Student: The target is a DUF2846 domain-containing protein from Bacteroidota: MKAFKLIALFAYLITGSFTAFSQTNAGQVYLIRSTGYTGSAVNYSFYIDDQLICKLKNKSFSIHDLGAGEHTLSVVSGGLSTGKKSPPLKIMVAEGKTNYVSVVSTQSGYANKITCQEITQNSAEPVLAKAKEKKDCLSK

The starting antibody Fv, numbered sequentially along each chain, is: VH: QVQLQQPGAELVKPGASVKVSCKASGYTFTDVSMYWVKQRPGQGLEWIGRIDPDDGDTNYNQKFKGKATLTVDKSSSTAYMQLSSLTSEDSAVYYCAIAFDTNEFRADYWGQGTSVTVSS VL: DIVMTQSQKFMSTSVGDRVSVTCKASQNIGNYLAWYQQKPGQSPKALIYSASNRYSGVPDRFTGSGSGTDFTLTISNVQSEDLAEYFCQQQKDEPYTFGAGTKLELK

Backbone model:
């Protein structure tokens, strides 16, 4: 009886709020990094819903299937510090649709400030044509 | 305390090869591309190429294609530059270098350099 | 390849002076220019990125200026420790080429 009730409670917690992350109701998100050059390429860590999903170098992109609904995206520069993630960008993912998210980098004093920005397909296509897809985002 | 440690000197014969190491510490090695620079006395600085330690991706100055080969060993956080078919023109100091940019600062770090001497 | 020209190989100065080191690119590089300092027996040290931005810890007497093809590193109130060789590097397109250097020395 205890084991059966724990299994049912565990299944409820797993399937409750997270059933909205169904693969049958998925759209695509392109993560695009084309941030120019500043003296070396530091890989940027991209988070979707506070989960590390990919590390991208300059002139690269990755493609992710996400459940329909609202998602948050953030980015942080790697290397010396795991610094604070950028303020999260909210995007709305629709079944069978594609969102394109790029990185914006601005210089402020001694630092670069990086954030995520949603862009149109027309804006993304020229950048993607010159970029390399990363298929194994978190290499082992 | 970021450090790039290189051997001080390499003495090699013409026609041979040499592999110059660059051991990195104090940062996440696979997050930062590394580049290599040649400096001959009185000749200034030449950019050789770069390598991304995450996936081994490289780009070379055309002048050094076929001369230099860049590799990494992730497990030891060490980058290597191999110079092949050595001539006296390859006698120089060779640097490994990295640069960071974060939300707080930008910094540039160089190894101390390896003096490669090619003599018969 | 983008050619970077530093027309002055040597420049003479005195402590307290103001000196300007120039660098010219063979094509428009926007603001993608860095300045390095190198003292004898040492590795290069980065001073300026993006033409005008100082690296952390670089004294404010070092000022970078210019865009496009013509760039200047200005050292105000020269100190004895500023006597070194100065290199520009374009950072627009690989290979990221350097100028030949300008050596700053005492009169």
């Amino acid at each position: 009886m205890k084991a059966f009730k724990l299994i049912a409670l565990f299944a409820y917690l797993i399937t409750g709020s997270f059933t909205a992350f169904s693969q049958t109701n998925a759209g695509q998100v392109y993560l695009i990094r084309s941030t120019g050059y500043t003296g070396s390429a530091v890989n940027y860590s991209f988070y979707i819903d506070d989960q590390l999903i990919c590390k991208l170098k300059n002139k690269s992109f990755s493609i992710h299937d996400l459940g329909a609904g609202e998602h948050t995206l953030s980015v942080v520069s790697g290397g010396l510090s795991t610094g604070k993630k950028s303020p999260p960008l909210k995007i709305m993912v629709a079944e069978g649709k594609t969102n394109y998210v790029s990185v914006v980098s601005t210089q402020s004093g001694y630092a670069n400030k990086i954030t995520c920005q949603e862009i149109t397909q027309n804006s993304a296509e020229p950048v993607l044509a010159k970029a390399k897809e990363k298929k194994d985002c978190l290499s082992k | 305390q970021v450090q790039l440690q290189q051997p001080g000197a390499e003495l090699v014969k013409p026609g041979a090869s040499v592999k110059v190491s660059c051991k990195a510490s104090g940062y996440t090695f696979t997050d930062v591309s590394m580049y290599w620079v040649k400096q001959r006395p009185g000749q200034g600085l030449e950019w050789i190429g770069r390598i991304d330690p995450d996936d081994g991706d490289t780009n070379y100055n055309q002048k050094f294609k076929g001369k230099a080969t860049l590799t990494v060993d992730k497990s030891s956080s060490t980058a290597y530059m191999q110079l092949s078919s050595l001539t006296s023109e390859d006698s120089a100091v060779y640097y490994c270098a990295i640069a960071f940019d974060t939300n707080e600062f930008r910094a540039d770090y160089w190894g101390q350099g390896t003096s490669v001497t090619v003599s018969s | 390849d983008i050619v970077m020209t530093q027309s002055q190989k040597f420049m003479s100065t005195s402590v307290g002076d103001r000196v300007s080191v120039t660098c010219k690119a063979s094509q428009n590089i926007g603001n993608y220019l860095a300045w390095y300092q190198q003292k004898p027996g040492q590795s290069p040290k980065a001073l300026i990125y993006s033409a005008s931005n100082r690296y952390s810890g670089v004294p404010d007497r070092f000022t970078g200026s210019g865009s496009g093809t013509d760039f200047t590193l200005t050292i105000s109130n020269v100190q004895s420790e500023d006597l070194a060789e100065y290199f520009c590097q374009q950072q627009k397109d690989e290979p990221y080429t350097f100028g030949a250097g300008t050596k700053l020395e005492l009169k």

How does it sit?

Tutor: Every structure and binding outcome here is a computational prediction, not a measured result. The antibody mostly grips target loops. Heavy-chain T28, D31 and S33 form backbone hydrogen bonds with target G79, N43 and A41. Heavy-chain D31 also pairs with target K55, while CDR-H2 aspartates meet lysines including target K57 and K134. Heavy-chain F100 covers target L80, and the light chain reaches target Y37 and Q107.

Student: With that as the template, what do heavy-chain D31E, A99L and D101Y do?

Tutor: The calculation strongly disfavors them. The original aspartates bond with target K55 and N112, among others, but the mutant cannot be placed reliably, so its contacts offer no explanation.

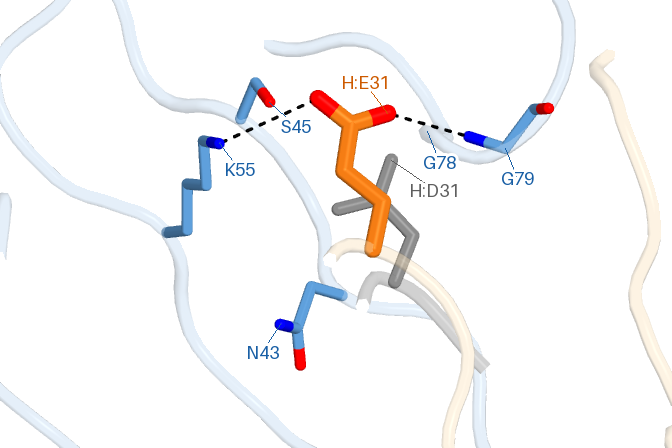
Heavy-chain D31E near target N43 and K55, with the old side chain gray, the new orange and target residues blue. Throughout, dashed lines are the polar contacts of just the one model drawn; only those that persist from model to model count as bonds in the text.

Student: What about light-chain Y49R?

Tutor: Predicted binding is about unchanged. This framework tyrosine rests against target Q107, which arginine only grazes. Hydrogen bonds are gained and lost elsewhere, and the template stays.

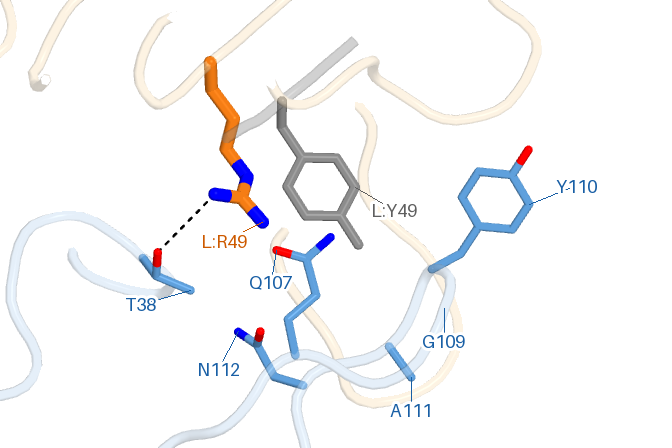
Light-chain Y49R near target T38, Q107 and N112.

Student: And light-chain Y49R with heavy-chain D101F?

Tutor: The calculation is indifferent. In CDR-H3, phenylalanine gives up a hydrogen bond to target N112, while both new side chains settle against target Y37, perhaps an even trade.

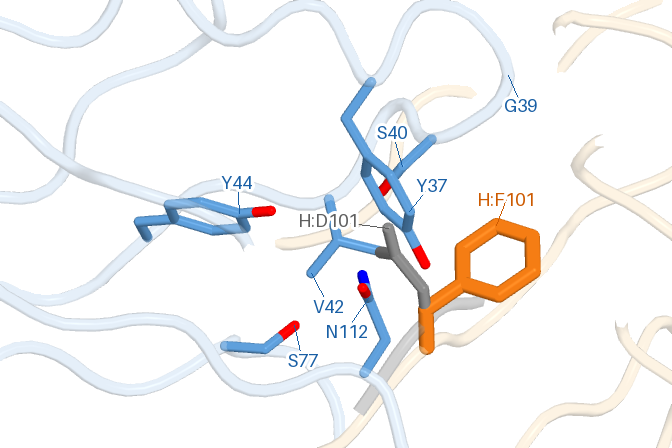
Heavy-chain D101F near target Y37, S77 and N112.

Student: How do heavy-chain D54L and light-chain N53L fare?

Tutor: They leave predicted binding level. Heavy-chain L54 exchanges a salt bridge with target K134 for packing against K55. Light-chain L53 leans on target Q107 instead of hydrogen bonding to it.

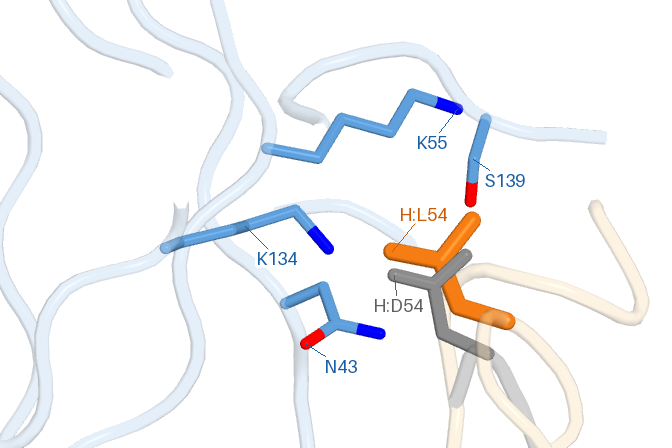
Heavy-chain D54L near target K55 and K134.

Student: What comes of heavy-chain T28I, D52Y and A99I?

Tutor: They are predicted to boost binding, and this becomes the template. In CDR-H1, I28 keeps the backbone bond to target G79 and trades its hydroxyl bond for contact with target L80. In CDR-H2, Y52 loses the salt bridge to target K57 but still lies against it. Heavy-chain I99 only brushes target V42. Added nonpolar contact may help, though no single mutation can take the credit.

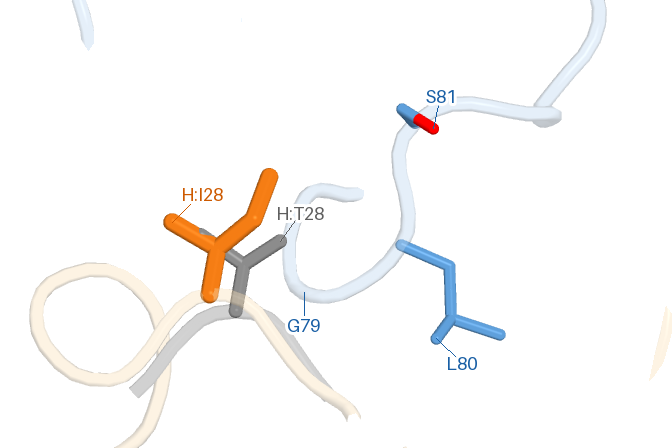
Heavy-chain T28I near target G79, L80 and S81.

Student: What does heavy-chain R106V do?

Tutor: It makes little difference to predicted binding. In this template, the CDR-H3 arginine touches and hydrogen bonds to target Y37. Valine instead bonds to target Y110 through its backbone.

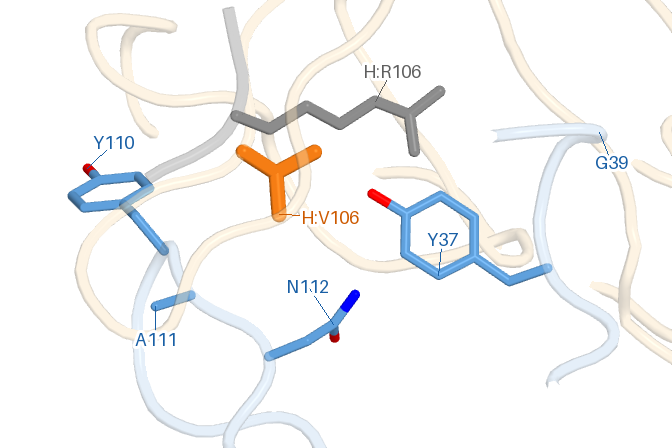
Heavy-chain R106V near target Y37 and Y110.

Student: And heavy-chain D31Q and F100V with light-chain R54N?

Tutor: This round is heavily disfavored by the calculation, with no dependable placement. Glutamine lacks the charge that pairs with target K55, and valine offers target L80 less surface than phenylalanine. Either could matter, whereas light-chain R54 only skims target Y110 to begin with.

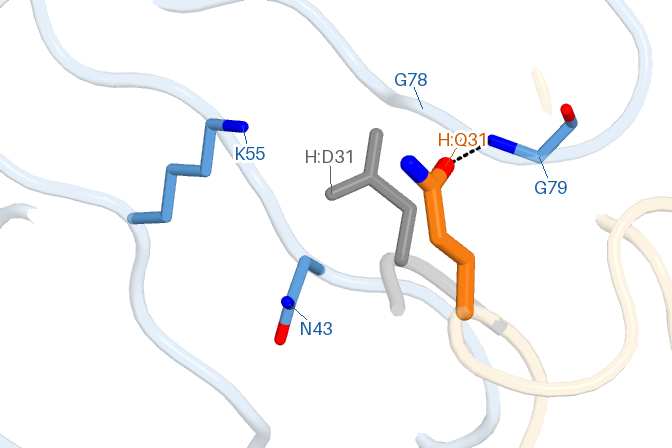
Heavy-chain D31Q near target N43, K55 and G79.

Student: What about light-chain K92R?

Tutor: Predicted binding holds steady. The CDR-L3 lysine has no lasting target contact. Arginine adds packing and a backbone hydrogen bond with target Y37, without evident benefit.

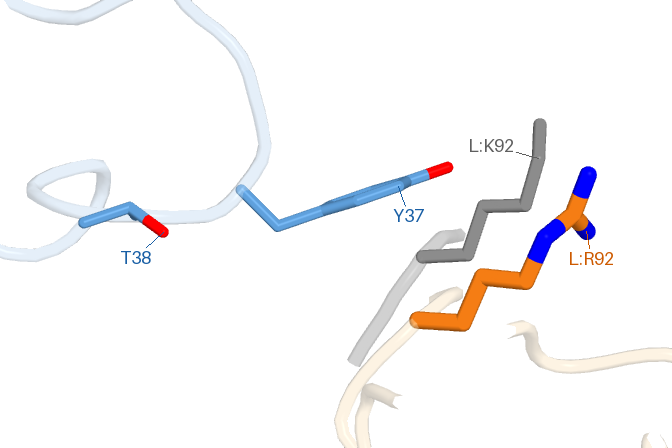
Light-chain K92R near target Y37 and T38.

Student: Suppose heavy-chain R106F comes with light-chain Q91L?

Tutor: The calculation has no preference. Phenylalanine loses arginine's hold on target Y37, while leucine sits more snugly against that ring than glutamine does, possibly compensating.

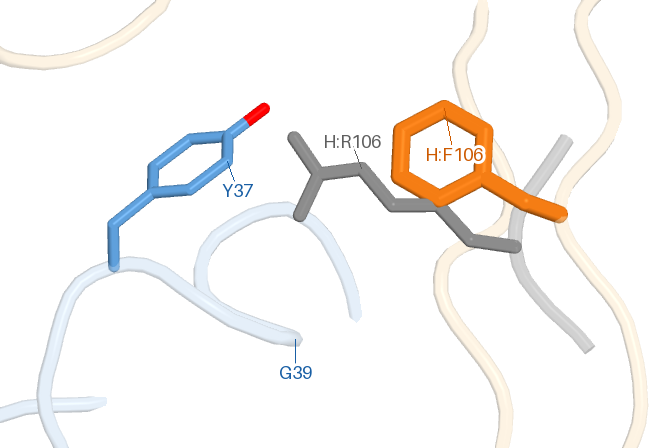
Heavy-chain R106F near target Y37 and G39.

Student: How about heavy-chain I28R and D101Y?

Tutor: They are predicted to diminish binding. Tyrosine turns slight contact with target V42 and N112 into packing. Arginine, however, swaps packing against target L80 for a hydrogen bond and brings positive charge near target K55. Repulsion is a plausible cause, though neither mutation is isolated.

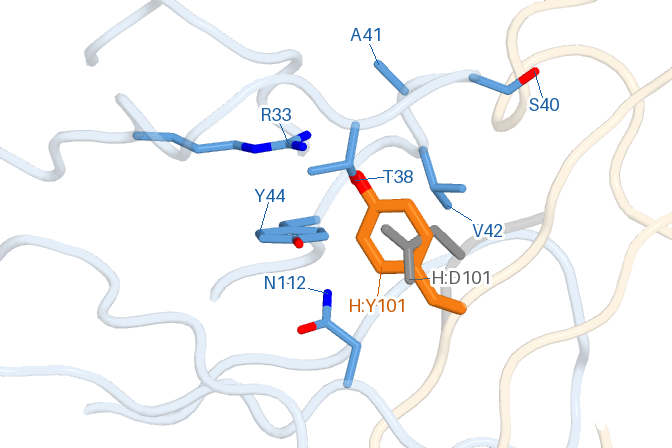
Heavy-chain D101Y near target V42, Y44 and N112.

Student: And heavy-chain Y52F?

Tutor: The calculation favors it, and it joins the template. Without its hydroxyl, the ring lies against target N43 as well as K57, and heavy-chain D31 gains a hydrogen bond to that asparagine. A plain ring seems to fit better between these side chains.

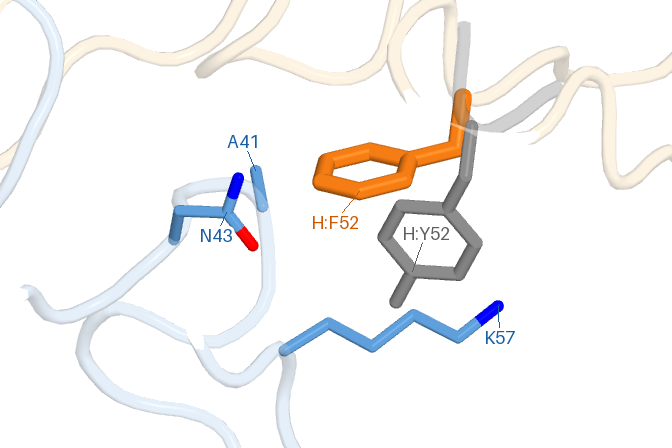
Heavy-chain Y52F near target A41, N43 and K57.

Student: What follows from heavy-chain D31V and D101V with light-chain Y55F?

Tutor: Binding is predicted to diminish sharply, and no trustworthy arrangement emerges. Valine cannot reproduce heavy-chain D31's salt bridge to target K55 or heavy-chain D101's hydrogen bond to target G39, which may explain it. Light-chain Y55 has no stable contact to lose.

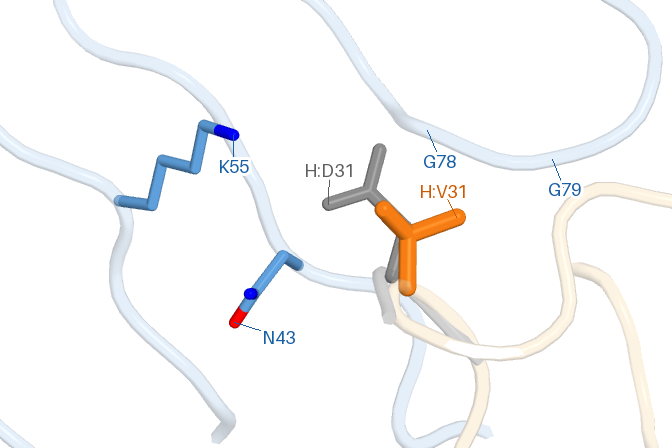
Heavy-chain D31V near target N43, K55 and G79.

Student: What about heavy-chain I28L and T102N?

Tutor: The pair is neutral in the calculation. Leucine keeps the contacts with target G79 but loses those with L80 and S81. Asparagine, like the threonine it replaces, only brushes the target.

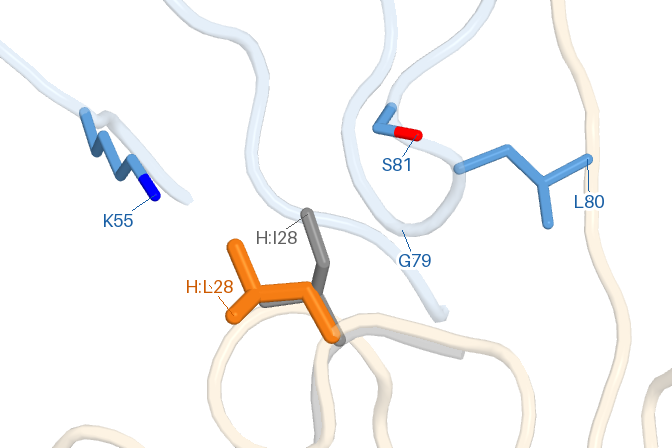
Heavy-chain I28L near target G79, L80 and S81.

Student: And heavy-chain D101F alone?

Tutor: Predicted binding hardly moves. Aspartate's hydrogen bond to target G39 gives way to broad ring contact with target T38, G39, Y44, S77 and N112. There is apparently room for bulk here, but little reward.

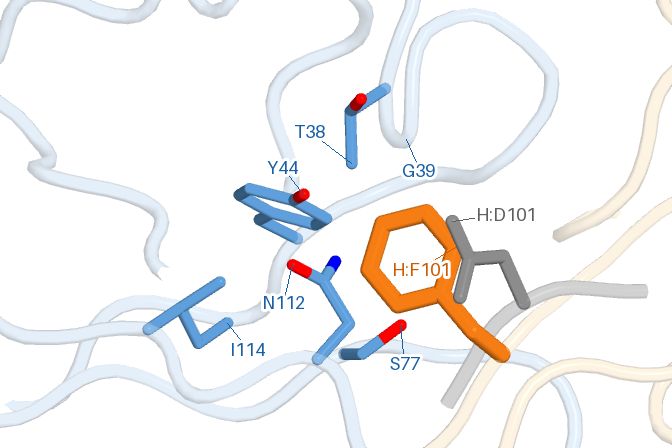
Heavy-chain D101F near target G39, Y44 and N112.

Student: How do heavy-chain D31E and D55N fare with light-chain S56G?

Tutor: They are strongly disfavored by the calculation. Glutamate keeps the salt bridge to target K55 but loses the side-chain bond to target N43 and the close fit against N43, G78 and G79. Heavy-chain positions 55 and 54 lose their salt bridges to target K57 and K134, while light-chain position 56 stays out of contact. Both glutamate's extra length and the lost charge pairs may contribute.

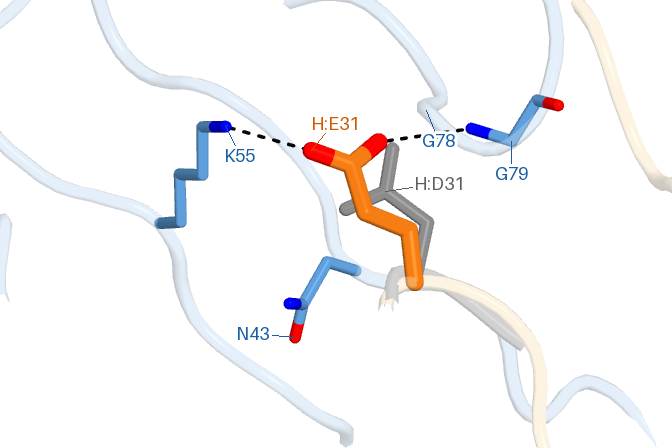
Heavy-chain D31E near target N43, K55, G78 and G79.

Student: What about heavy-chain R106P with light-chain Y49R?

Tutor: Together they are predicted to boost binding, and both enter the template. Proline rests against target Y110, which the old arginine only grazes. Light-chain R49 bonds to that residue's backbone, replacing tyrosine's bond to target Q107. Since Y49R alone is neutral on the starting template, the gain may come from proline or from the combination.

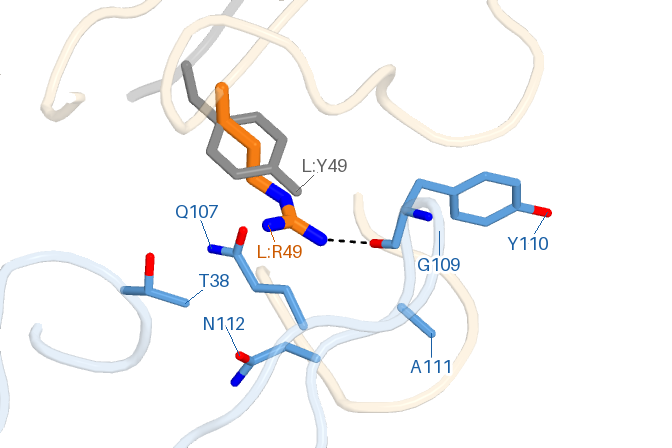
Light-chain Y49R near target Q107 and Y110.

Student: And heavy-chain S33N and D101Q with light-chain R49S?

Tutor: The calculation disfavors this round. Asparagine preserves the contacts with target A41, and glutamine shifts from target T38 and G39 to N112. Serine drops the bond to target Y110, and heavy-chain P106 loses its packing there too. New contacts from light-chain R54 to that tyrosine apparently do not compensate.

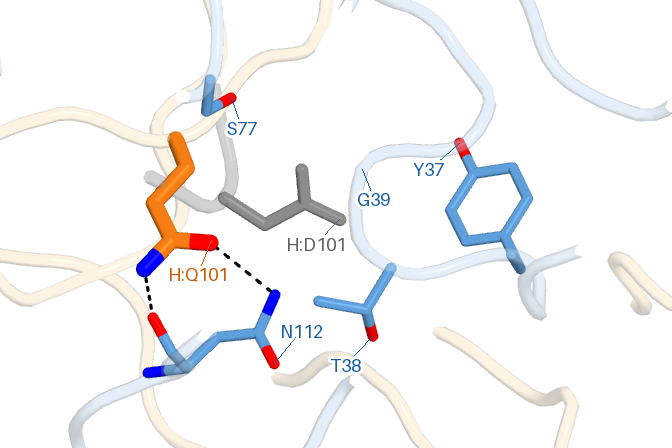
Heavy-chain D101Q near target T38, G39 and N112.

Student: Which design comes out best overall?

Tutor: The one carrying heavy-chain T28I, D52F, A99I and R106P with light-chain Y49R. The calculation strongly favors it over the start and models its interface confidently: VH: QVQLQQPGAELVKPGASVKVSCKASGYIFTDVSMYWVKQRPGQGLEWIGRIFPDDGDTNYNQKFKGKATLTVDKSSSTAYMQLSSLTSEDSAVYYCAIIFDTNEFPADYWGQGTSVTVSS VL: DIVMTQSQKFMSTSVGDRVSVTCKASQNIGNYLAWYQQKPGQSPKALIRSASNRYSGVPDRFTGSGSGTDFTLTISNVQSEDLAEYFCQQQKDEPYTFGAGTKLELK

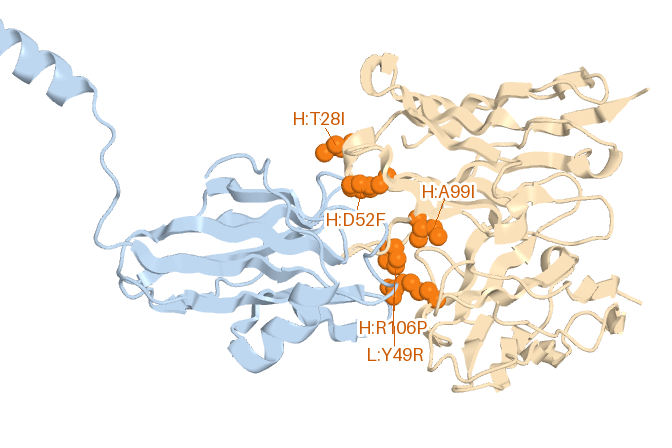
The final complex, with the target pale blue, the binder pale orange and side chains differing from the start as orange spheres.

Student: So what does this target want from a binder?

Tutor: The predictions favor a CDR-H1 backbone bonded to target G79, N43 and A41, with a short, acidic aspartate at heavy-chain 31 facing target K55. Every round replacing that aspartate fares far worse, though always alongside other mutations.

Elsewhere on the heavy chain, they favor an aliphatic residue at 28 and phenylalanine at 52, with F100 retained against target L80 and aspartates 55 and 57 against target K57. Heavy-chain P106 and light-chain R49 are favored together around target Y110.

Extra contact with target Y37, or a ring at heavy-chain 101, brings no clear predicted gain. The likely things to avoid are replacing heavy-chain D31, putting positive charge near target K55, and breaking up the pair at target Y110.